Side-chain edits to a minibinder for a BolA family transcriptional regulator

A surface that mixes charged and oily groups poses an awkward problem, because a binder must cover the nonpolar parts while leaving each nearby charge either a partner or access to water. The site considered here, on a bacterial BolA family transcriptional regulator, was such a surface: a helix bearing arginines, aspartates and nonpolar side chains, beside a loop and a strand.

Target sequence: MSDIPRSERPAMIRERLHQALSIESLEVEDDSHRHAGHAGARAGGGHYNLRIVSDDFAGQRRLQRHRQVYDAMGDAMRNDCIHALSIEALTPAEAQSQPPEQSE

Starting binder, 83 residues: MSEREIEIYLDAEDLLEMGEEIKRAKREDPERFRQLKYQFRALMEVFGEPLERAARNAKDRRIRRRARRKIRIIKRIRRIIAQ

A model of the two together, with the target as the first chain:
């Protein structure tokens, strides 16, 4: 995989998630500025906050859901591309009972 | 991240399974090992500090104990990756 410019990474994340999962709702936020002192930031990697609502998570425990997301990113899970993902991976039923935590 | 969220999201049995997967990939599948190594590091970037806080400060002693067990599993995984 070639280098992916920082400005294109949110779109790449969205595209790969939609290719891997049947998504009802997807929020992607670049939160890299809060993590600028980490080793991954020195390599050019970003930190992204994801809220993903999908029926595909049904029957899966939380870490399994995280790993599905990581697998969807593939070779982009690198210090110089995606350094970290903060993932909220929910079924539609769970999303109705768990309002978004983050303020706009 | 709350201590309850860590309890729900970071299950010890799933961490053990991930550790076994990493160990197997290190022997048999170098590309998967590199992927899992980066995935584990990314996971620790999010959960590492909150887990340490839960081990020190959670009000419920059972949560503190389970957090410490998870930290021990994580240390083992780091050793596997480093060797």
């Amino acid at each position: 995989m070639s280098d992916i410019p920082r400005s294109e990474r949110p779109a790449m994340i969205r595209e790969r998630l939609h290719q891997a999962l049947s998504i009802e709702s997807l929020e992607v936020e670049d939160d890299s500025h809060r993590h600028a002192g980490h080793a991954g930031a020195r390599a050019g990697g970003g930190h992204y906050n994801l809220r993903i609502v999908s029926d595909d998570f049904a029957g899966q425990r939380r870490l399994q859901r995280h790993r599905q997301v990581y697998d969807a990113m593939g070779d982009a899970m690198r210090n110089d591309c995606i350094h970290a993902l903060s993932i909220e991976a929910l079924t539609p039923a769970e999303a109705q009972s768990q309002p978004p935590e983050q303020s706009e | 991240m709350s201590e309850r969220e860590i309890e729900i999201y970071l299950d010890a049995e799933d961490l053990l399974e991930m550790g076994e997967e990493i160990k197997r990939a290190k022997r048999e599948d170098p590309e998967r090992f590199r992927q899992l190594k980066y995935q584990f590091r990314a996971l620790m970037e999010v959960f590492g500090e909150p887990l340490e806080r839960a081990a020190r400060n959670a009000k419920d002693r059972r949560i503190r104990r389970r957090a410490r067990r998870k930290i021990r599993i994580i240390k083992r995984i780091r050793r596997i990756i480093a060797q």

All structures and outcomes were computed, and none was confirmed by experiment. At the outset, the binder's first helix lay against target R62, its second against R61, L63 and R67, and its third reached from the target helix to the loop around M77 and H83. Each candidate was made by editing the working design, meaning the best binder sequence so far, and was compared with it.

The first candidate combined M to K at position 18 with V to L at position 46. M18, in the second helix, had rested on target R67, while V46, in the third, had grazed target L85 and S86. In the prediction, the pair seemed to hurt binding severely. No reliable bound arrangement emerged. Repulsion between the lysine and R67 was a plausible cause, though the edits were not separated.

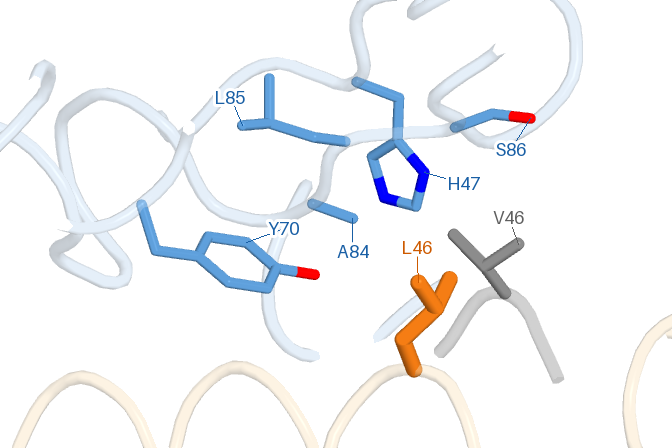
V to L at position 46, with the old side chain in gray, the new one in orange, and target H47, Y70, A84, L85 and S86 in blue. Only one of the repeated predictions is pictured each time, with dashes for its possible hydrogen bonds; the text counts only contacts that most of the models share.

The binder was next changed by I to E at position 8, in the first helix, and M to F at position 18. The old residues had lain against target R62 and R67, respectively. Predicted binding was enhanced, and both edits entered the working design. E8 formed a salt bridge with R62, and F18 lay against R67. Binder Q39 also gained a hydrogen bond to R67, and binder R34 a salt bridge with target D75. Charge pairing or an aromatic face against arginine could have helped, but neither edit could be credited alone.

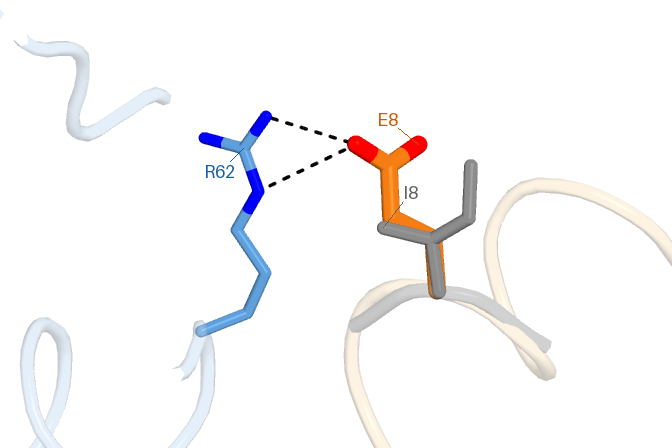
I to E at position 8, beside target R62.

In the third helix, L to A at position 36 was paired with Y to F at position 38. L36 had only brushed target R67, and Y38 had leaned on target M77 and R78. With both in the sequence, computed affinity was much lower. F38 kept the same partners, A36 had no lasting contact, and binder R41 lost its hydrogen bond to the M77 backbone. The leucine may have supported the binder's own fold, but the contacts left the cause unclear.

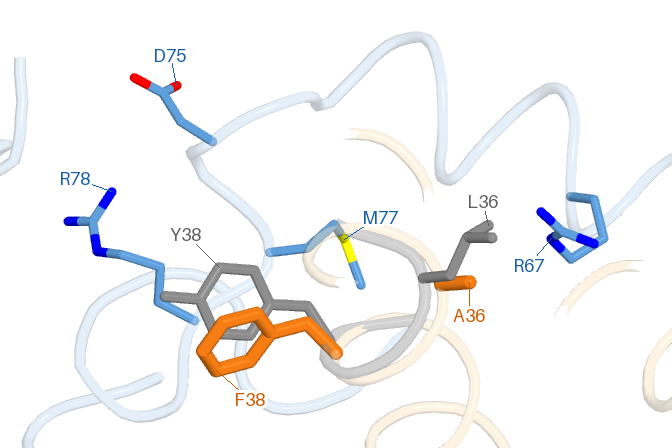
Y to F at position 38 and L to A at position 36, with target R67, D75, M77 and R78.

The edit Y to E at position 9 replaced a first-helix ring that had touched target R62 and H66. Relative to the working design, this candidate was predicted to be a poorer binder. E9 formed a salt bridge with R62, but binder E8 lost its own. The adjacent glutamates may have competed for the arginine, leaving little to repay the loss of the ring.

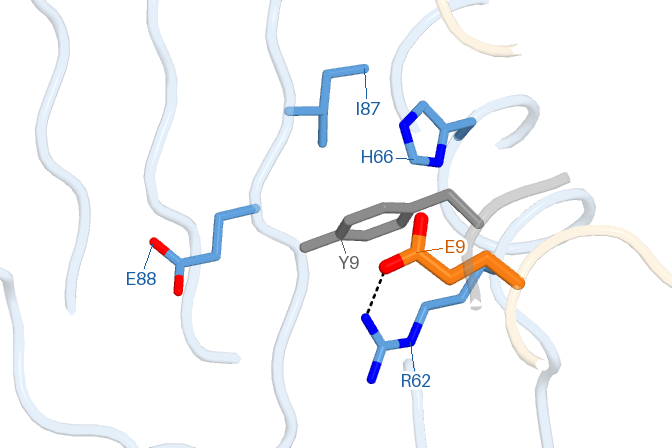
Y to E at position 9, with target R62, H66, I87 and E88.

Another candidate carried E to R at position 45, in the third helix, where the glutamate had hydrogen-bonded to target H38 and H83 and pressed against H83 and A84. The result was a steep decline in modelled binding. R45 bonded to target N79 and H83 but gave up H38 and A84, and binder R41 lost its bond to the target M77 backbone. A long cation one turn from R41 probably disturbed that residue's fit.

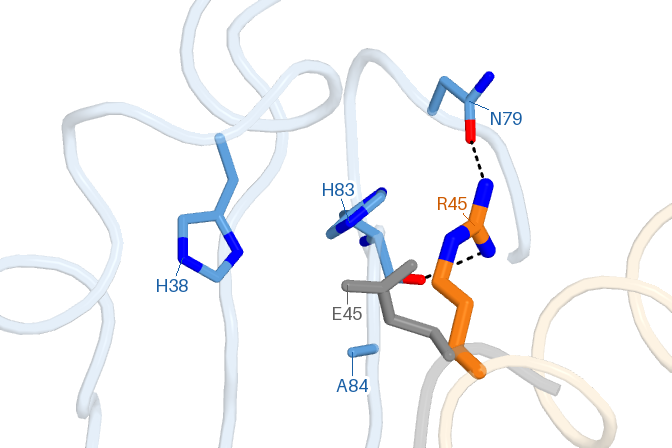
E to R at position 45, among target H38, N79, H83 and A84.

In the second helix, D to V at position 14 came with E to Q at position 17. D14 had formed a salt bridge with target R61 and touched L63, whereas E17 had scarcely reached target Q64. When these edits were applied, binding was expected to weaken greatly. V14 contacted L63 and Q64 without replacing the salt bridge, and Q17 had no stable partner. Removing negative charge beside an arginine-rich surface was the likely cost.

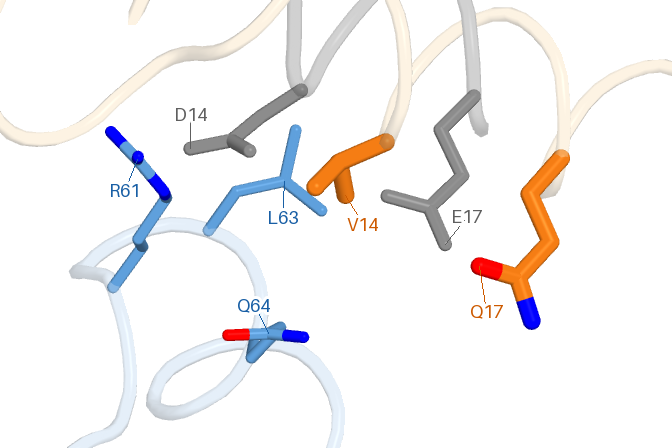
D to V at position 14 and E to Q at position 17, with target R61, L63 and Q64.

R to E at position 32 was tried with E to L at position 45. R32, in the third helix, had paired with target D71 while sitting near the like charge of R67, and E45 had engaged target H38, H83 and A84. The combination appeared to do predicted binding great harm. E32 made no steady contact, and L45 merely lay against H83. Either the lost salt bridge or the lost hydrogen bonds could have been responsible.

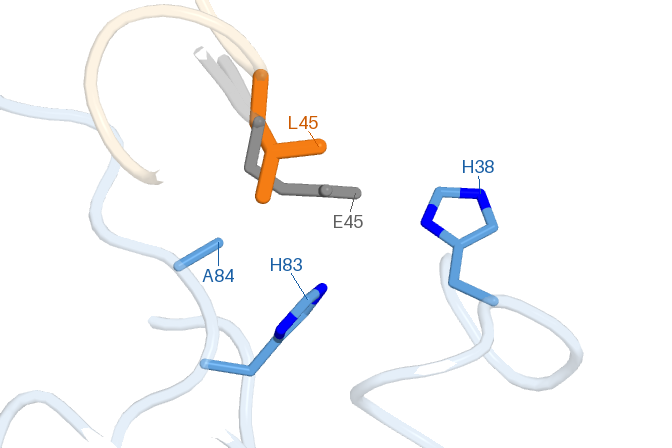
E to L at position 45, with target H38, H83 and A84.

The binder was then altered by F to Q at position 18 alone, replacing the ring that lay on target R67. A large impairment of computed binding followed. Q18 only skimmed target L63, and binder Q39 lost its hydrogen bond to R67. This suggested that a bulky nonpolar group held the arginine in place in a way that a flexible amide could not.

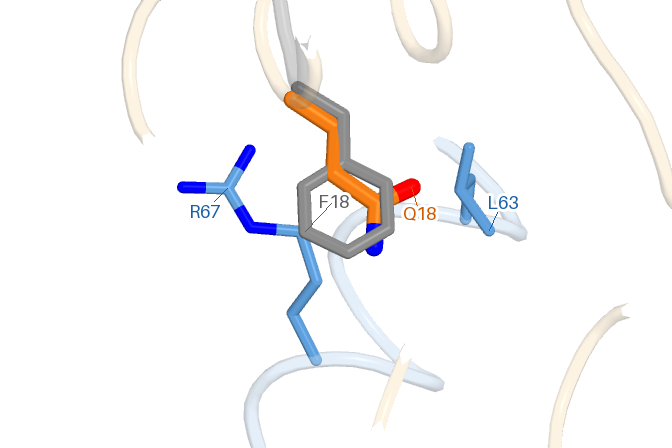
F to Q at position 18, near target L63 and R67.

The edit Y to N at position 38 put a small amide where a ring had met target M77 and R78. Once it was in the sequence, predicted affinity was higher, and the edit was carried forward. N38 still touched M77 but no longer R78, and the salt bridge from binder R34 to target D75 disappeared. These losses did not explain the gain, although a smaller polar residue may have been easier to accommodate beside the loop.

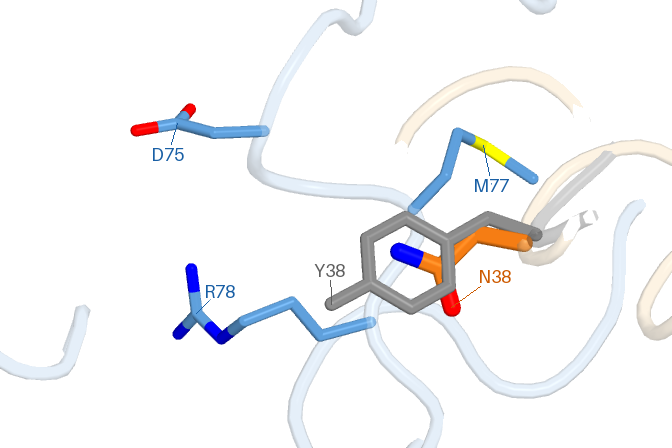
Y to N at position 38, with target D75, M77 and R78.

D to N at position 29 neutralized a binder loop residue that had no regular contact with the target. The candidate was modelled as roughly equivalent to the working design in binding, and was not adopted. N29 likewise found no partner, so this charge was presumably too remote to matter.

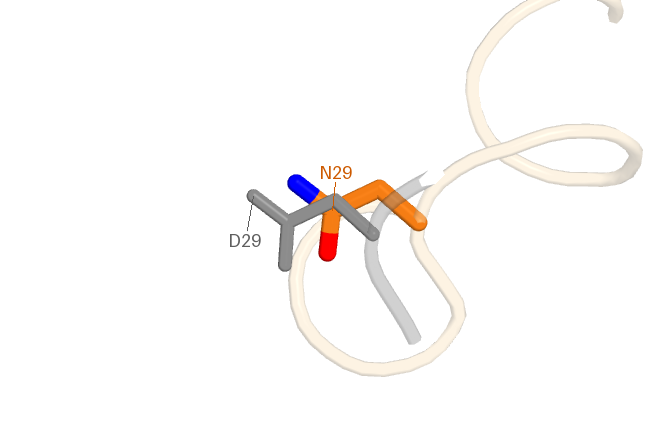
D to N at position 29, with no target residue close enough to be drawn.

R to K at position 41 was combined with E to K at position 45. R41, in the third helix, had hydrogen-bonded to the backbone of target M77, I82 and H83 and rested on N79, while E45 had bonded to H83 and touched A84. Introducing the lysines brought a sharp drop in predicted binding. K41 held no steady contact, though K45 bonded to N79 and the H83 backbone. Both edits may have contributed, since the arginine's bonds were gone and a cation at 45 had already fared badly.

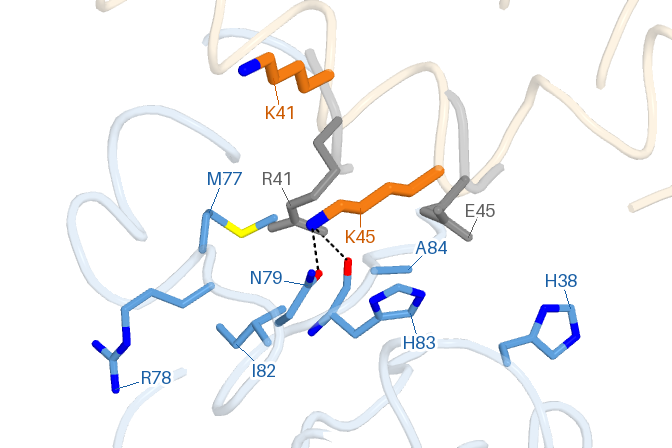
E to K at position 45 and R to K at position 41, with target residues including M77, N79, I82 and H83.

A further candidate joined R to E at position 32 with N to F at position 38, whose old side chains had met target D71 and M77, respectively. With these applied, the hold on the target was predicted to loosen markedly. E32 lost the salt bridge, F38 covered target M77 and R78, and binder R41 lost its backbone bonds to target M77 and I82. An acid facing D71 and a ring crowding the loop were both plausible causes.

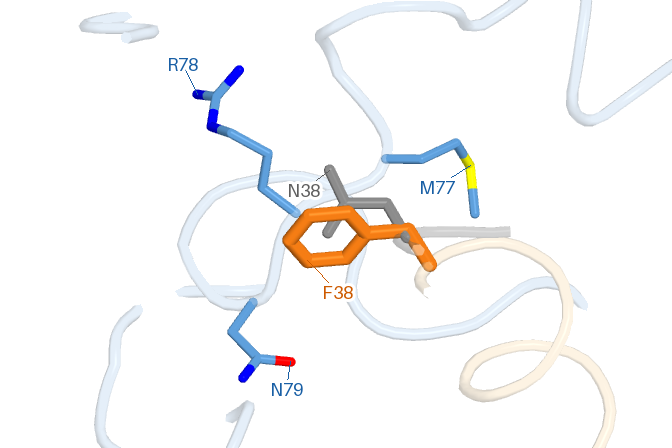
N to F at position 38, with target M77, R78 and N79.

R to K at position 41 was then made by itself, keeping the positive charge of the residue that had bonded to the backbone of target M77, I82 and H83. This seemed to damage modelled binding heavily. K41 again had no lasting contact, and a new bond from binder N38 to the M77 backbone did not compensate. Charge alone was evidently insufficient: the flat guanidinium group of arginine can donate hydrogen bonds across a span that lysine cannot cover.

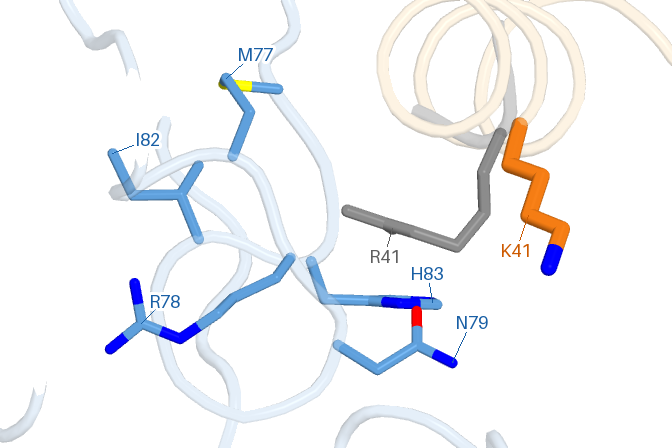
R to K at position 41, with target M77, R78, N79, I82 and H83.

The first helix was changed by E to R at position 8 and Y to E at position 9. E8 had formed a salt bridge with target R62, and Y9 had lain against R62 and H66. What followed was an enhancement of predicted binding, and both edits were kept. E9 paired with R62, hydrogen-bonded to H66 and made a backbone-to-backbone bond with target L63, on which binder L10 also settled. R8 lay against R62 despite their like charges. Because E9 had been unfavorable beside E8, its value probably depended on having no acidic neighbor at position 8.

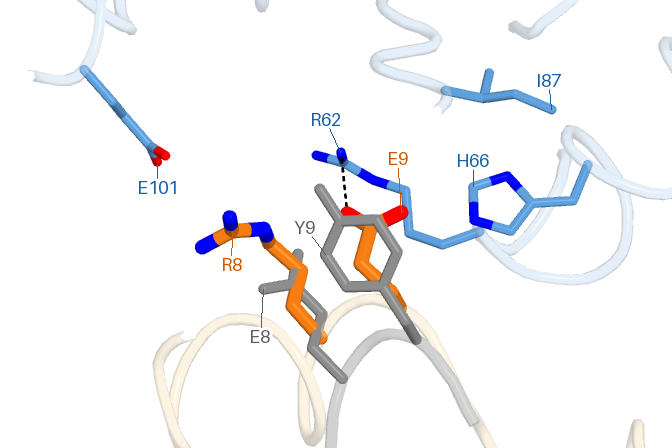
Y to E at position 9 and E to R at position 8, with target R62, H66, I87 and E101.

Q to L at position 39 was paired with E to L at position 45. Q39, in the third helix, had hydrogen-bonded to target R67 and D71 and touched Y70, and E45 had bonded to target H83. With both leucines present, expected affinity was far lower. The binder could not be placed on the target with confidence. Leucine side chains cannot form hydrogen bonds, which probably left polar target groups unsatisfied, though each edit's share was unknown.

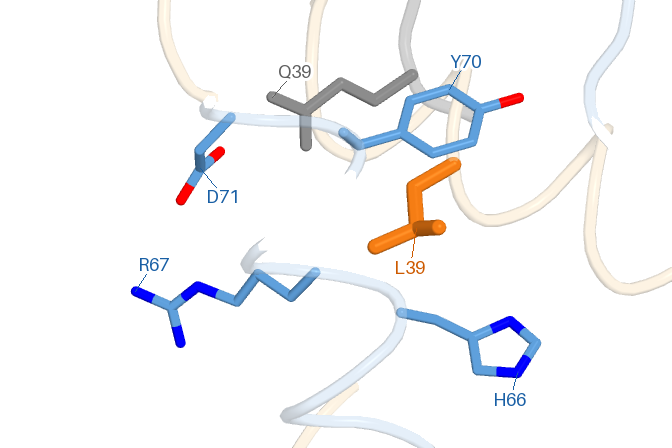
Q to L at position 39, with target H66, R67, Y70 and D71.

R to L at position 32 accompanied L to Y at position 43. R32 had paired with target D71, and L43, in the same helix, had nestled against target L63 and Y70. Compared with the working design, this was computed to be a much poorer binder. L32 lost contact, Y43 met target H66 instead, and the binder shifted, with its R8 leaving target R62 for E88. The tyrosine may have been too large for the leucine's place, compounding the loss of the salt bridge.

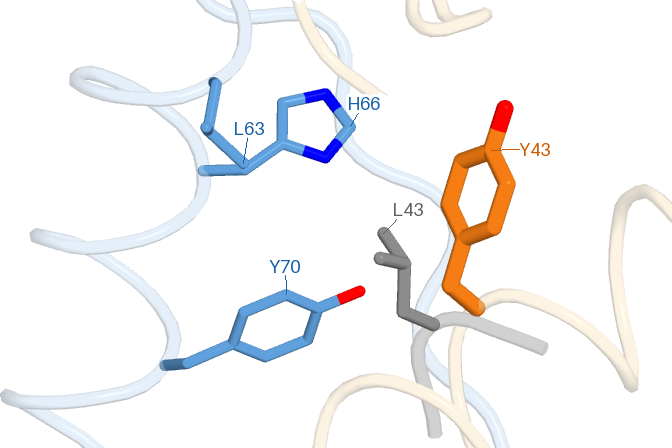
L to Y at position 43, with target L63, H66 and Y70.

In the first helix, E to D at position 5 was tried with R to L at position 8. E5 had no consistent target partner, and R8 had lain against target R62. Introducing them gave no appreciable shift in predicted binding, and the working design stood. D5 remained uninvolved, and L8 just brushed R62. A positive charge at position 8 thus appeared dispensable, consistent with the idea that removing the acid there had mattered more.

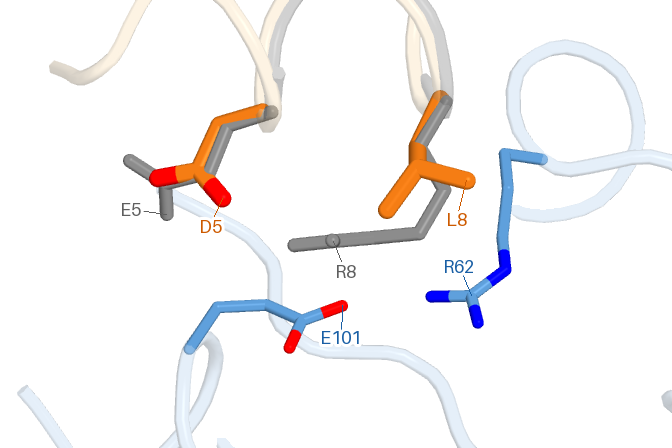
R to L at position 8 and E to D at position 5, with target R62 and E101.

D to Y at position 14 was combined with F to E at position 18. D14 had engaged target R61 and L63, and F18 had covered target R67. When both were applied, modelled binding weakened substantially. Y14 retained L63 but not the R61 salt bridge, and E18 hardly reached R67. Binder L15 also lost contact with L63, and binder Q39 its bond to R67. An opposite charge was apparently no substitute for the ring, although the edit at 14 may have shared the blame.

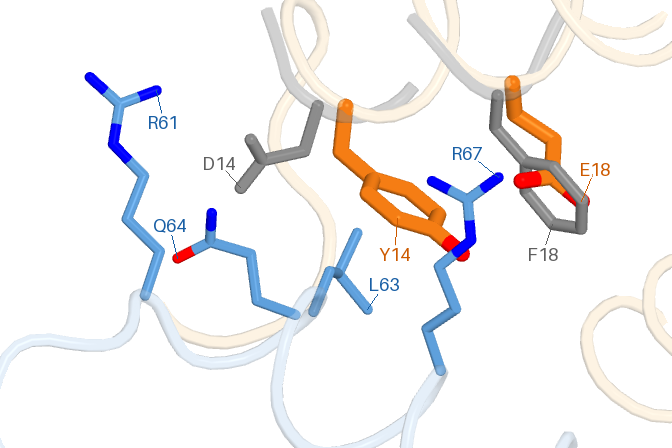
D to Y at position 14 and F to E at position 18, with target R61, L63, Q64 and R67.

Another pairing was F to Y at position 18 with L to Y at position 43. F18 had rested on target R67, and L43 on target L63 and Y70. In the prediction, these edits seemed to hurt binding. Y18 kept R67 and added L63, but Y43 again met target H66 and the binder again shifted. The recurrence pointed to bulk at position 43 as the likelier cause, though that edit was never made alone.

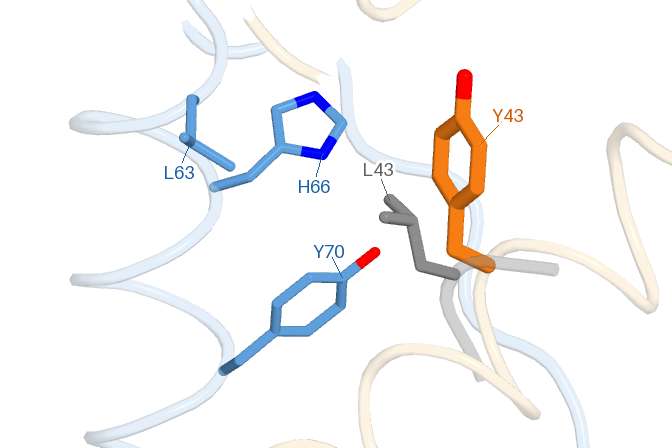
L to Y at position 43, beside target L63, H66 and Y70.

The best design overall differed from the start by I to R at position 8, Y to E at position 9, M to F at position 18 and Y to N at position 38. It was predicted to bind far better than the starting binder, through a confidently modelled interface.

Final sequence: MSEREIERELDAEDLLEFGEEIKRAKREDPERFRQLKNQFRALMEVFGEPLERAARNAKDRRIRRRARRKIRIIKRIRRIIAQ

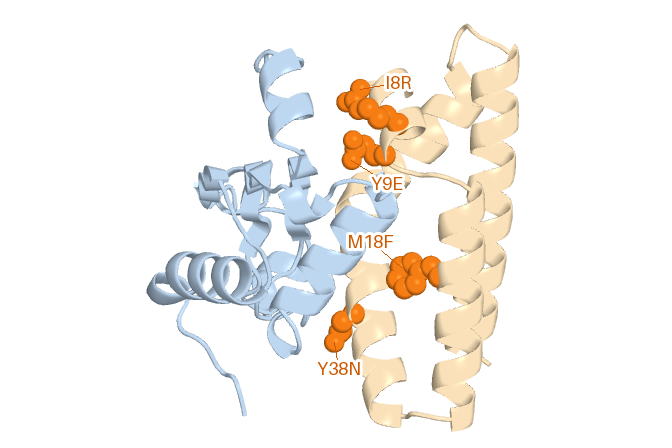
The whole final complex, with the target in pale blue, the binder in pale orange and the side chains that differ from the start as orange spheres.

Along the target's basic helix, the predictions favored a binder with acids at positions 9 and 14, facing target R62 and R61, provided that position 8 was not also acidic. They favored a large nonpolar side chain, phenylalanine in the best design, at position 18 against target R67, and leucine at 43 against target L63 and Y70. Binder L10, L15, E21 and F47 completed this face but were never edited. Near target D71, the favored designs retained arginine at 32 and glutamine at 39, although the evidence for these, as for 14 and 43, came only from paired edits.

At the target loop, the predictions favored arginine specifically at binder position 41, glutamate at 45 beside target H83, and a small polar asparagine over a ring at 38. They argued against lysine at 41, cations or leucine at 45, charged or amide side chains at 18, and tyrosine at 43. Candidates that traded an established salt bridge or hydrogen bond for a nonpolar side chain were consistently predicted to bind less well.